Substitutions in a minibinder against a PilT domain-containing protein

The target is a PilT domain-containing protein from Pseudomonadota, possibly represented here by a single domain. Its binding site is a largely helical surface, with nonpolar side chains bordered by polar and charged ones.

Target sequence: MKILLDSHILLWLAWDKKENLSPQVVELLDDPTSEIYFSLASLWEIAIKSSLGKPDFDIDVEALAQGLIQVGCRMLAIELPHILKQAQYPFIHRDPFDRLLMAQAEVENVFFMTADTMILKYQKPYIIDVRSYKN

Starting minibinder, 65 residues: MRLDLLVLKFAAAQDGFTPEQFEVLRRAIEEGKLKDIIANRGKMSPKELAEKVLKVVEEQMKKEQ

Co-folded model of the target and the binder:
């Protein structure tokens, strides 16, 4: 199963915060046969939030990216088709990073795991709610 | 993916491990010296986890001298 993770999911996994993930999601992500992706768009978003100096949001983005690669995750670059696709979506969700991530999943034909209720409102068949997913 | 290893490495990075300490950590993981810490990680704060990992790394560094 090919899966792109939302930015918040990356942080939850790195912080070992699994309370918002269904047991089936945890099993799926831990399975060595799963193809797990993360986007440069997520790393960029996290780097921006870290640079803003918010309390308790000081993330070593290089360490996060390297840790993800070392445990078998695959990094997605941002490509022109991703940018063009996200521009076609209705403005249900105003966050450009979340729309770009959804577009990357659609263009790359992978599932998109999120807990963002605004993204879930797009009702795309490839979007998985990590809080309630069951095999 | 090895979610347990991601948690260890990220906690160590956030605690300010040096490149030398990360290299020793990599070897300690390969030698299976972090099994008990991994098994009990859910019972620890990120800070406590980093401290226990550091103790293993420091012991490994002494053995390699």
């Amino acid at each position: 199963m090919k899966i792109l993770l939302d930015s918040h999911i990356l942080l939850w996994l790195a912080w070992d915060k699994k309370e918002n993930l269904s047991p089936q999601v945890v099993e799926l992500l831990d399975d060595p046969t799963s193809e797990i992706y993360f986007s440069l768009a997520s790393l960029w978003e996290i780097a921006i939030k870290s640079s803003l100096g918010k309390p308790d949001f000081d993330i070593d983005v290089e360490a996060l990216a390297q840790g993800l690669i070392q445990v078998g995750c695959r990094m997605l670059a941002i490509e022109l088709p991703h940018i063009l696709k996200q521009a076609q979506y209705p403005f249900i969700h105003r966050d450009p990073f979340d729309r770009l991530l959804m577009a990357q999943a659609e263009v790359e034909n992978v599932f998109f795991m999120t807990a963002d209720t605004m993204i879930l409102k797009y009702q795309k068949p490839y979007i998985i709610d990590v809080r309630s997913y069951k095999n | 993916m090895r979610l347990d290893l991601l948690v260890l490495k990220f906690a160590a990075a956030q605690d300010g491990f040096t490149p030398e300490q990360f290299e020793v950590l990599r070897r300690a993981i390969e030698e299976g010296k972090l099994k008990d810490i991994i098994a009990n990680r859910g019972k620890m704060s990120p800070k406590e986890l980093a401290e226990k990992v550091l103790k293993v790394v420091e012991e490994q560094m002494k053995k390699e001298q």

Nothing here is measured: all structures and effects on binding are computed predictions. Each candidate makes one substitution in the working design, the best so far, and is compared with it. A substitution is carried forward only where stated.

1. The first candidate carries p.Leu6Phe in binder helix 1, where leucine rests against target Leu13, Ala14, Gly67, Leu68 and Val71. The change is predicted to strengthen binding and is kept. Phenylalanine meets the same residues, and its larger ring probably fills this nonpolar patch more completely.

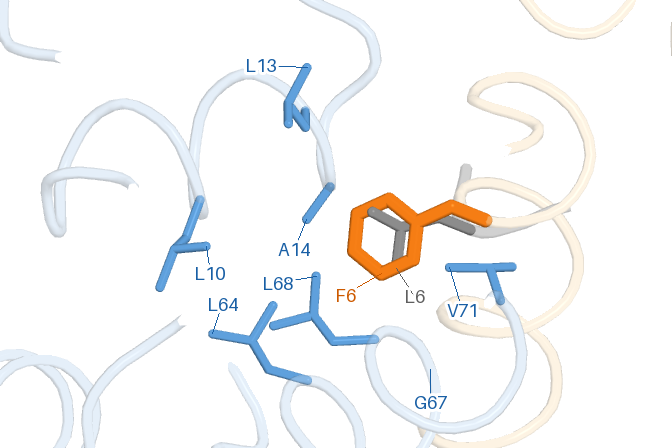
The p.Leu6Phe site, with the old side chain gray, the new one orange, and target residues, including Leu13, Leu68 and Val71, blue. In every panel, a dashed line is a polar contact in that particular model; a bond that most other predictions lack is treated as absent in the text.

2. In p.Leu5Asp, aspartate replaces a helix 1 leucine that only grazes target Val71. Predicted binding is greatly improved, and Asp5 joins the working design. It too makes little contact, but binder Asp4 gains a salt bridge to target Lys18, and binder Phe6 reaches target Leu64. The benefit may be indirect, through a shift in how the helix sits.

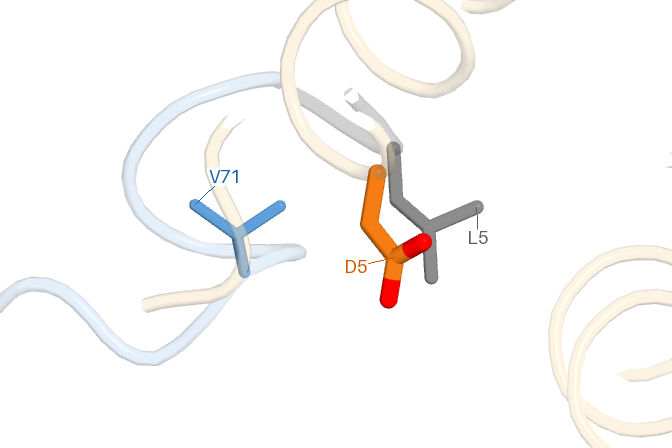
Substitution p.Leu5Asp beside target Val71.

3. Substitution p.Phe22Leu alters a helix 2 ring lying against target Gln66 and Gln70. This candidate is far inferior by the score. Leucine only brushes target Gln66, and binder Ala13 and Gln14 lose packing contacts, though these changes do not clearly explain so large a penalty.

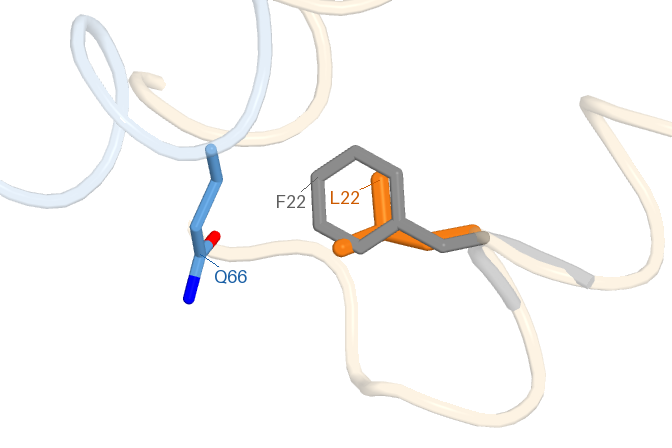
Substitution p.Phe22Leu near target Gln66, with the old binder superimposed on the new pose.

4. Binder Phe10, in helix 1, contacts target Ala14, Ala63 and Leu64. Replacing it through p.Phe10Val is predicted to be severely damaging. Valine only skims target Ala14, Ala63 and Gly67, and is probably too short to cover the surface that the ring buries.

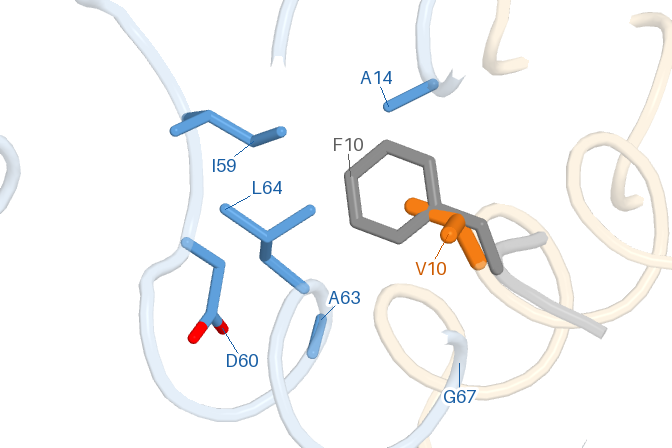
Substitution p.Phe10Val among target residues including Ala14, Ala63 and Leu64.

5. At the binder's N terminus, p.Met1Ser replaces a methionine that touches target Ile36, Val71 and Cys73 and shares a backbone hydrogen bond with target Leu29. The change is predicted to be beneficial and is retained. Serine hydrogen-bonds to target Asp30, while binder Arg2 gains hydrogen bonds to target Leu29, Asp30 and Ser34. Removing methionine may let the terminus settle differently, although no single bond can be credited.

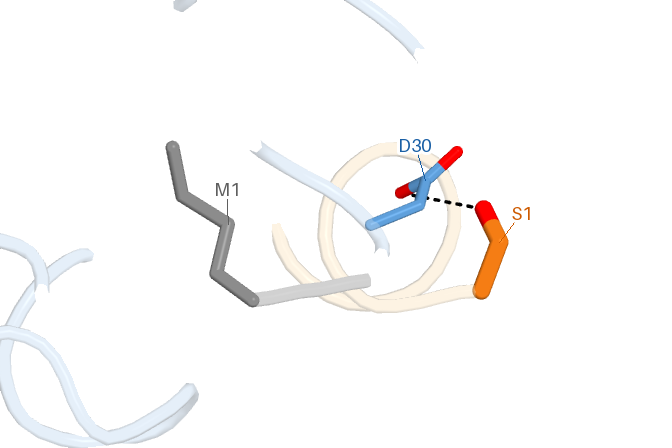
Substitution p.Met1Ser near target Asp30, with the old binder overlaid on the new pose.

6. With p.Phe6Val, valine replaces the helix 1 ring seated on target Leu13, Ala14, Gly67, Leu68 and Val71. Predicted binding is sharply reduced. Of those target residues, valine reaches only Leu13 and Val71. The order of phenylalanine, then leucine, together with this loss for valine, suggests that the patch rewards nonpolar bulk.

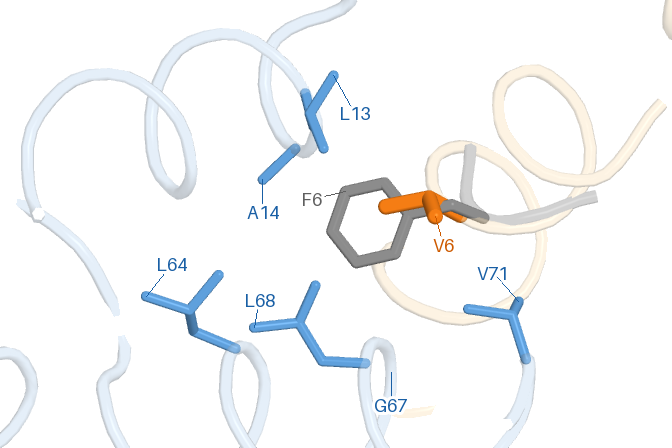
Substitution p.Phe6Val with target Leu13, Ala14, Leu64, Gly67, Leu68 and Val71.

7. Binder Arg41, in helix 3, forms a salt bridge with target Asp16 while lying near the like-charged target Lys18. Substitution p.Arg41Asn is predicted to weaken binding. Asparagine hydrogen-bonds to target Asp16, but a neutral amide apparently cannot make up for the charge pair.

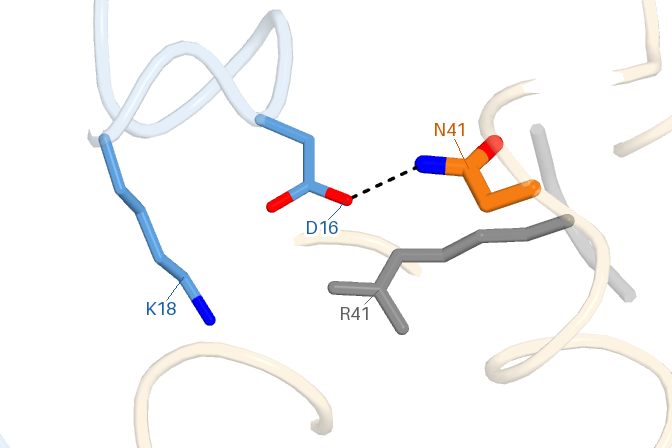
Substitution p.Arg41Asn with target Asp16 and Lys18.

8. Substitution p.Phe17Asn changes a binder loop residue in marginal contact with target Gln66. It is predicted to be strongly deleterious. Asparagine makes no consistent target contact, and binder Ala13 and Phe22 lose their packing against target Gln66. The ring may brace the binder between its helices, since its direct contact seems too slight to explain the result.

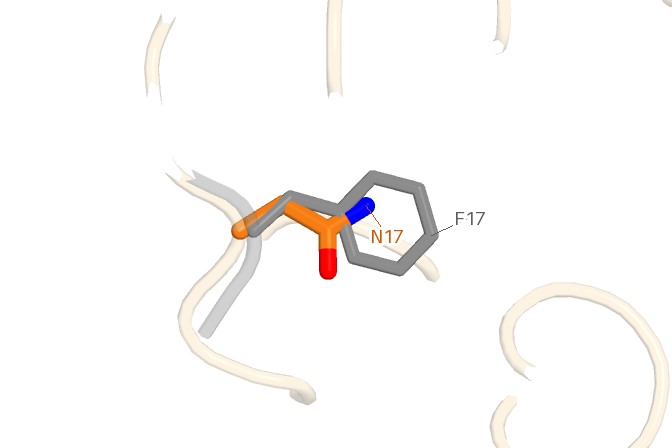
Substitution p.Phe17Asn, with no target residue near enough to be drawn.

9. In helix 1, p.Ala13Gly removes a methyl group that touches target Ala63 and Gln66. Predicted binding is reduced. Glycine makes only glancing contact with target Asp60 and Ala63. Lost packing and glycine's low helix propensity are both plausible causes.

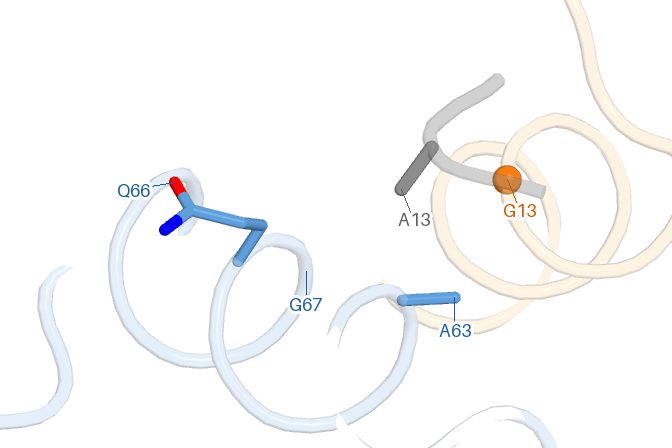
Substitution p.Ala13Gly with target Ala63, Gln66 and Gly67.

10. Binder Leu3, in helix 1, lies against target Leu13, Lys18, Leu29 and Asp30, and its backbone hydrogen-bonds to that aspartate. With p.Leu3Val, predicted binding is essentially unchanged, and leucine stays. Valine keeps the hydrogen bond and most of the packing, which appears sufficient.

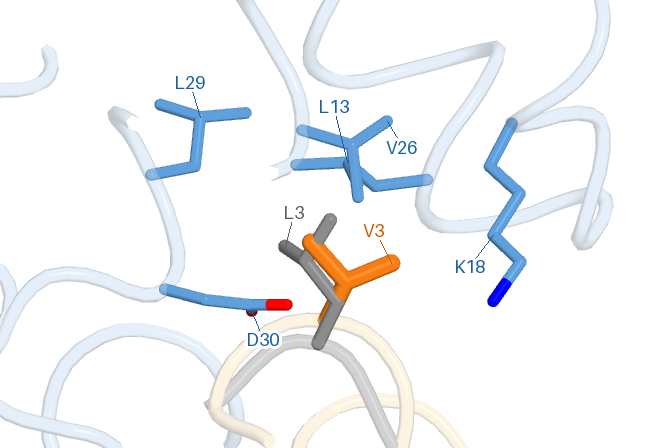
Substitution p.Leu3Val with target Leu13, Lys18, Val26, Leu29 and Asp30.

11. Substitution p.Leu3Phe replaces the same leucine, with the same target partners. It is predicted to weaken binding greatly. The ring reaches target Leu21 and Val26, but the backbone bond to target Asp30 disappears, and binder Arg2 loses contacts with target Ser34, Ile36 and Val71. The extra bulk probably displaces the start of the helix.

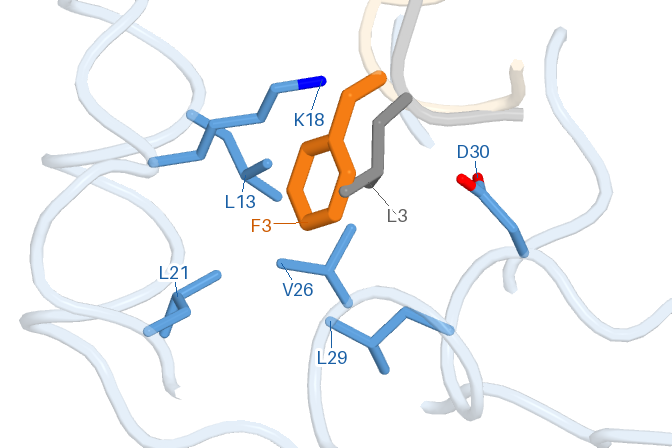
Substitution p.Leu3Phe among target residues including Leu21, Val26 and Asp30.

12. In helix 1, binder Arg2 hydrogen-bonds to the target backbone at Leu29, Ser34 and Val71 and leans on target Ile36 and Val71. Substitution p.Arg2Met is predicted to be neutral and is not adopted. Methionine contacts target Leu29 and Val71 and preserves this position's backbone bond to target Asp30. Arginine's side-chain bonds therefore seem dispensable, or replaceable by nonpolar contact.

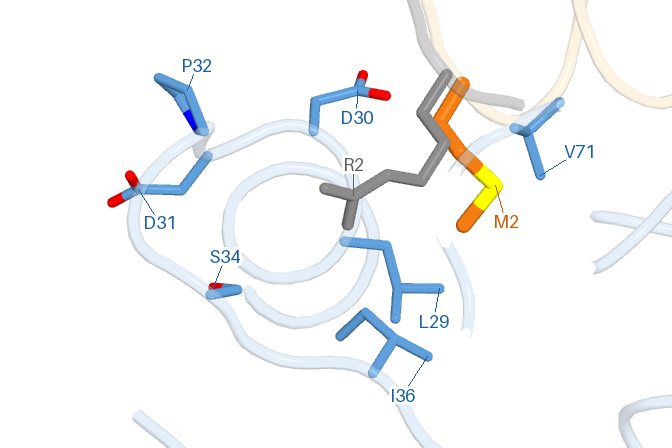
Substitution p.Arg2Met among target residues including Leu29, Ser34, Ile36 and Val71.

13. The terminal serine that hydrogen-bonds to target Asp30 is exchanged in p.Ser1Tyr. The change is predicted to be tolerated without gain, so serine remains. Tyrosine rests against target Asp30 instead, suggesting that serine's hydrogen bond is not essential.

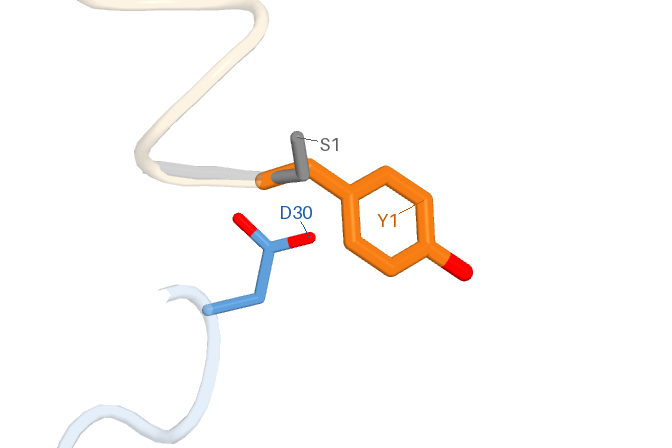
Substitution p.Ser1Tyr beside target Asp30.

14. Substitution p.Lys9Phe replaces a helix 1 lysine that lies along target Gln70 and Val71 and hydrogen-bonds to that glutamine's backbone. The candidate is superior by the score and becomes the working design. Phenylalanine covers the same residues, while binder Arg26, in helix 2, now bonds to the backbone and side chain of target Gln70. The ring probably packs better, with arginine taking over the polar role.

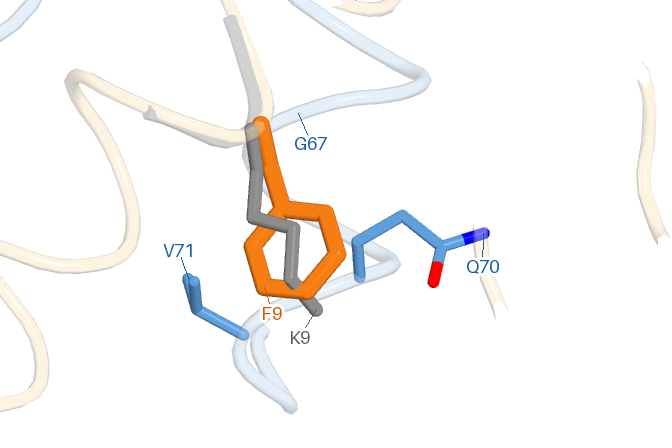
Substitution p.Lys9Phe with target Gly67, Gln70 and Val71.

15. Substitution p.Leu3Val recurs in this new background, where the leucine touches target Leu13, Lys18, Val26, Leu29 and Asp30. It is predicted to be neutral and is not kept. Valine loses target Leu13 and Val26 but retains the backbone bond to target Asp30, suggesting that fit matters more than reach here.

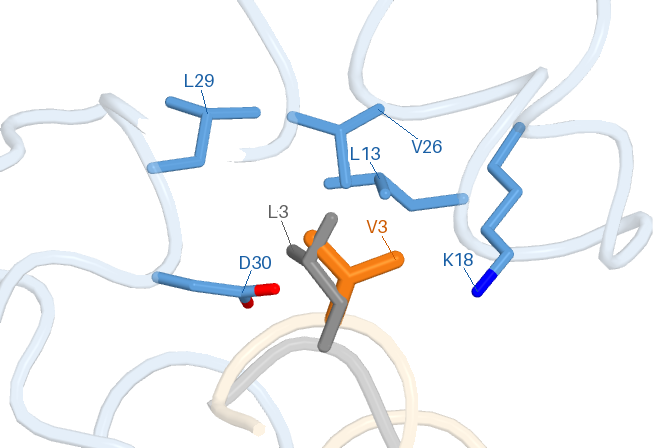
Substitution p.Leu3Val beside target Leu13, Lys18, Val26, Leu29 and Asp30.

16. In helix 3, p.Arg41Gly removes the side chain paired with target Asp16 and close to target Lys18. The change is predicted to be damaging. Glycine has no persistent target contact. As with asparagine, losing the salt bridge likely outweighs any relief of charge repulsion.

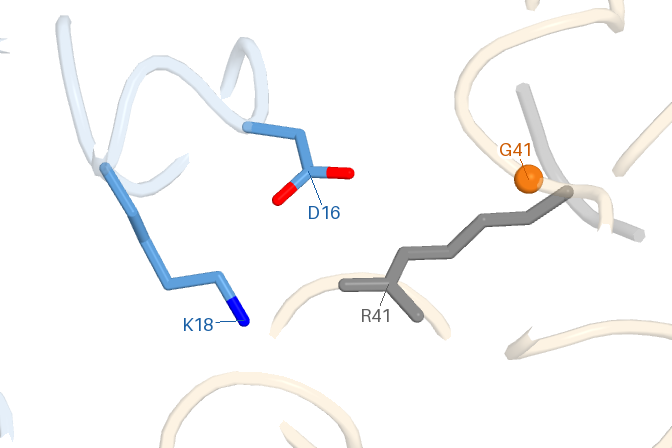
Substitution p.Arg41Gly with target Asp16 and Lys18.

17. Substitution p.Phe22Ser alters the helix 2 ring, which now rests on target Gln70 alone. Predicted binding is about the same, and phenylalanine stays. Serine scarcely reaches that glutamine. The contrast with p.Phe22Leu may reflect the changed background, in which binder Phe9 and Arg26 engage target Gln70, but no candidate isolates this.

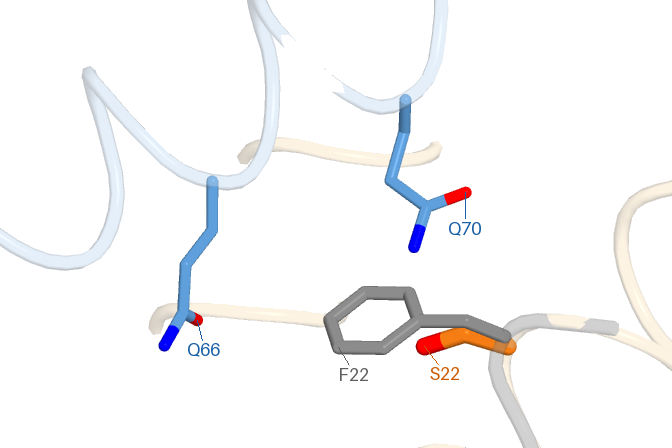
Substitution p.Phe22Ser with target Gln66 and Gln70.

The best design overall is candidate 14, which combines p.Met1Ser, p.Leu5Asp, p.Leu6Phe and p.Lys9Phe. It is far superior to the start by the score, and its interface is predicted with confidence.

Final sequence: SRLDDFVLFFAAAQDGFTPEQFEVLRRAIEEGKLKDIIANRGKMSPKELAEKVLKVVEEQMKKEQ

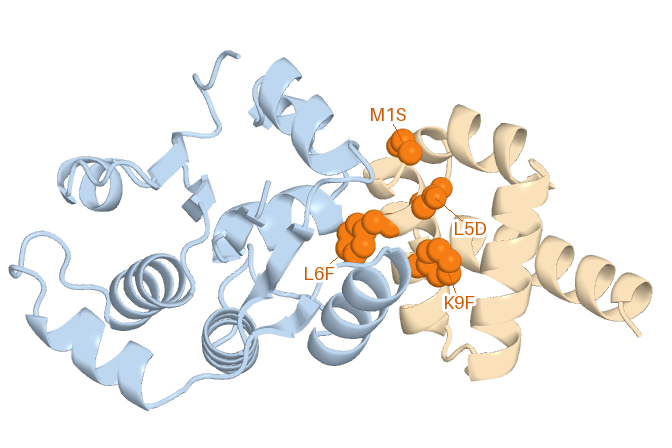
The final complex, with the target pale blue, the binder pale orange, and side chains that differ from the start as orange spheres.

Against this target, the predictions favor an interface carried by binder helix 1, with phenylalanines at positions 6, 9 and 10 covering the target surface around Ala14, Leu64, Gly67 and Val71. They favor a moderate aliphatic side chain, leucine or valine, at binder position 3, aspartate over leucine at 5, alanine over glycine at 13, and arginine at 41 to pair with target Asp16. Binder position 1 accepts serine or tyrosine, position 2 accepts arginine or methionine, and the need for a ring at 22 may depend on its surroundings. In the binder, the predictions argue against valine at 6 or 10, phenylalanine at 3, leucine at 22, loss of the charge at 41, and asparagine in place of Phe17, despite that ring's slight contact with the target.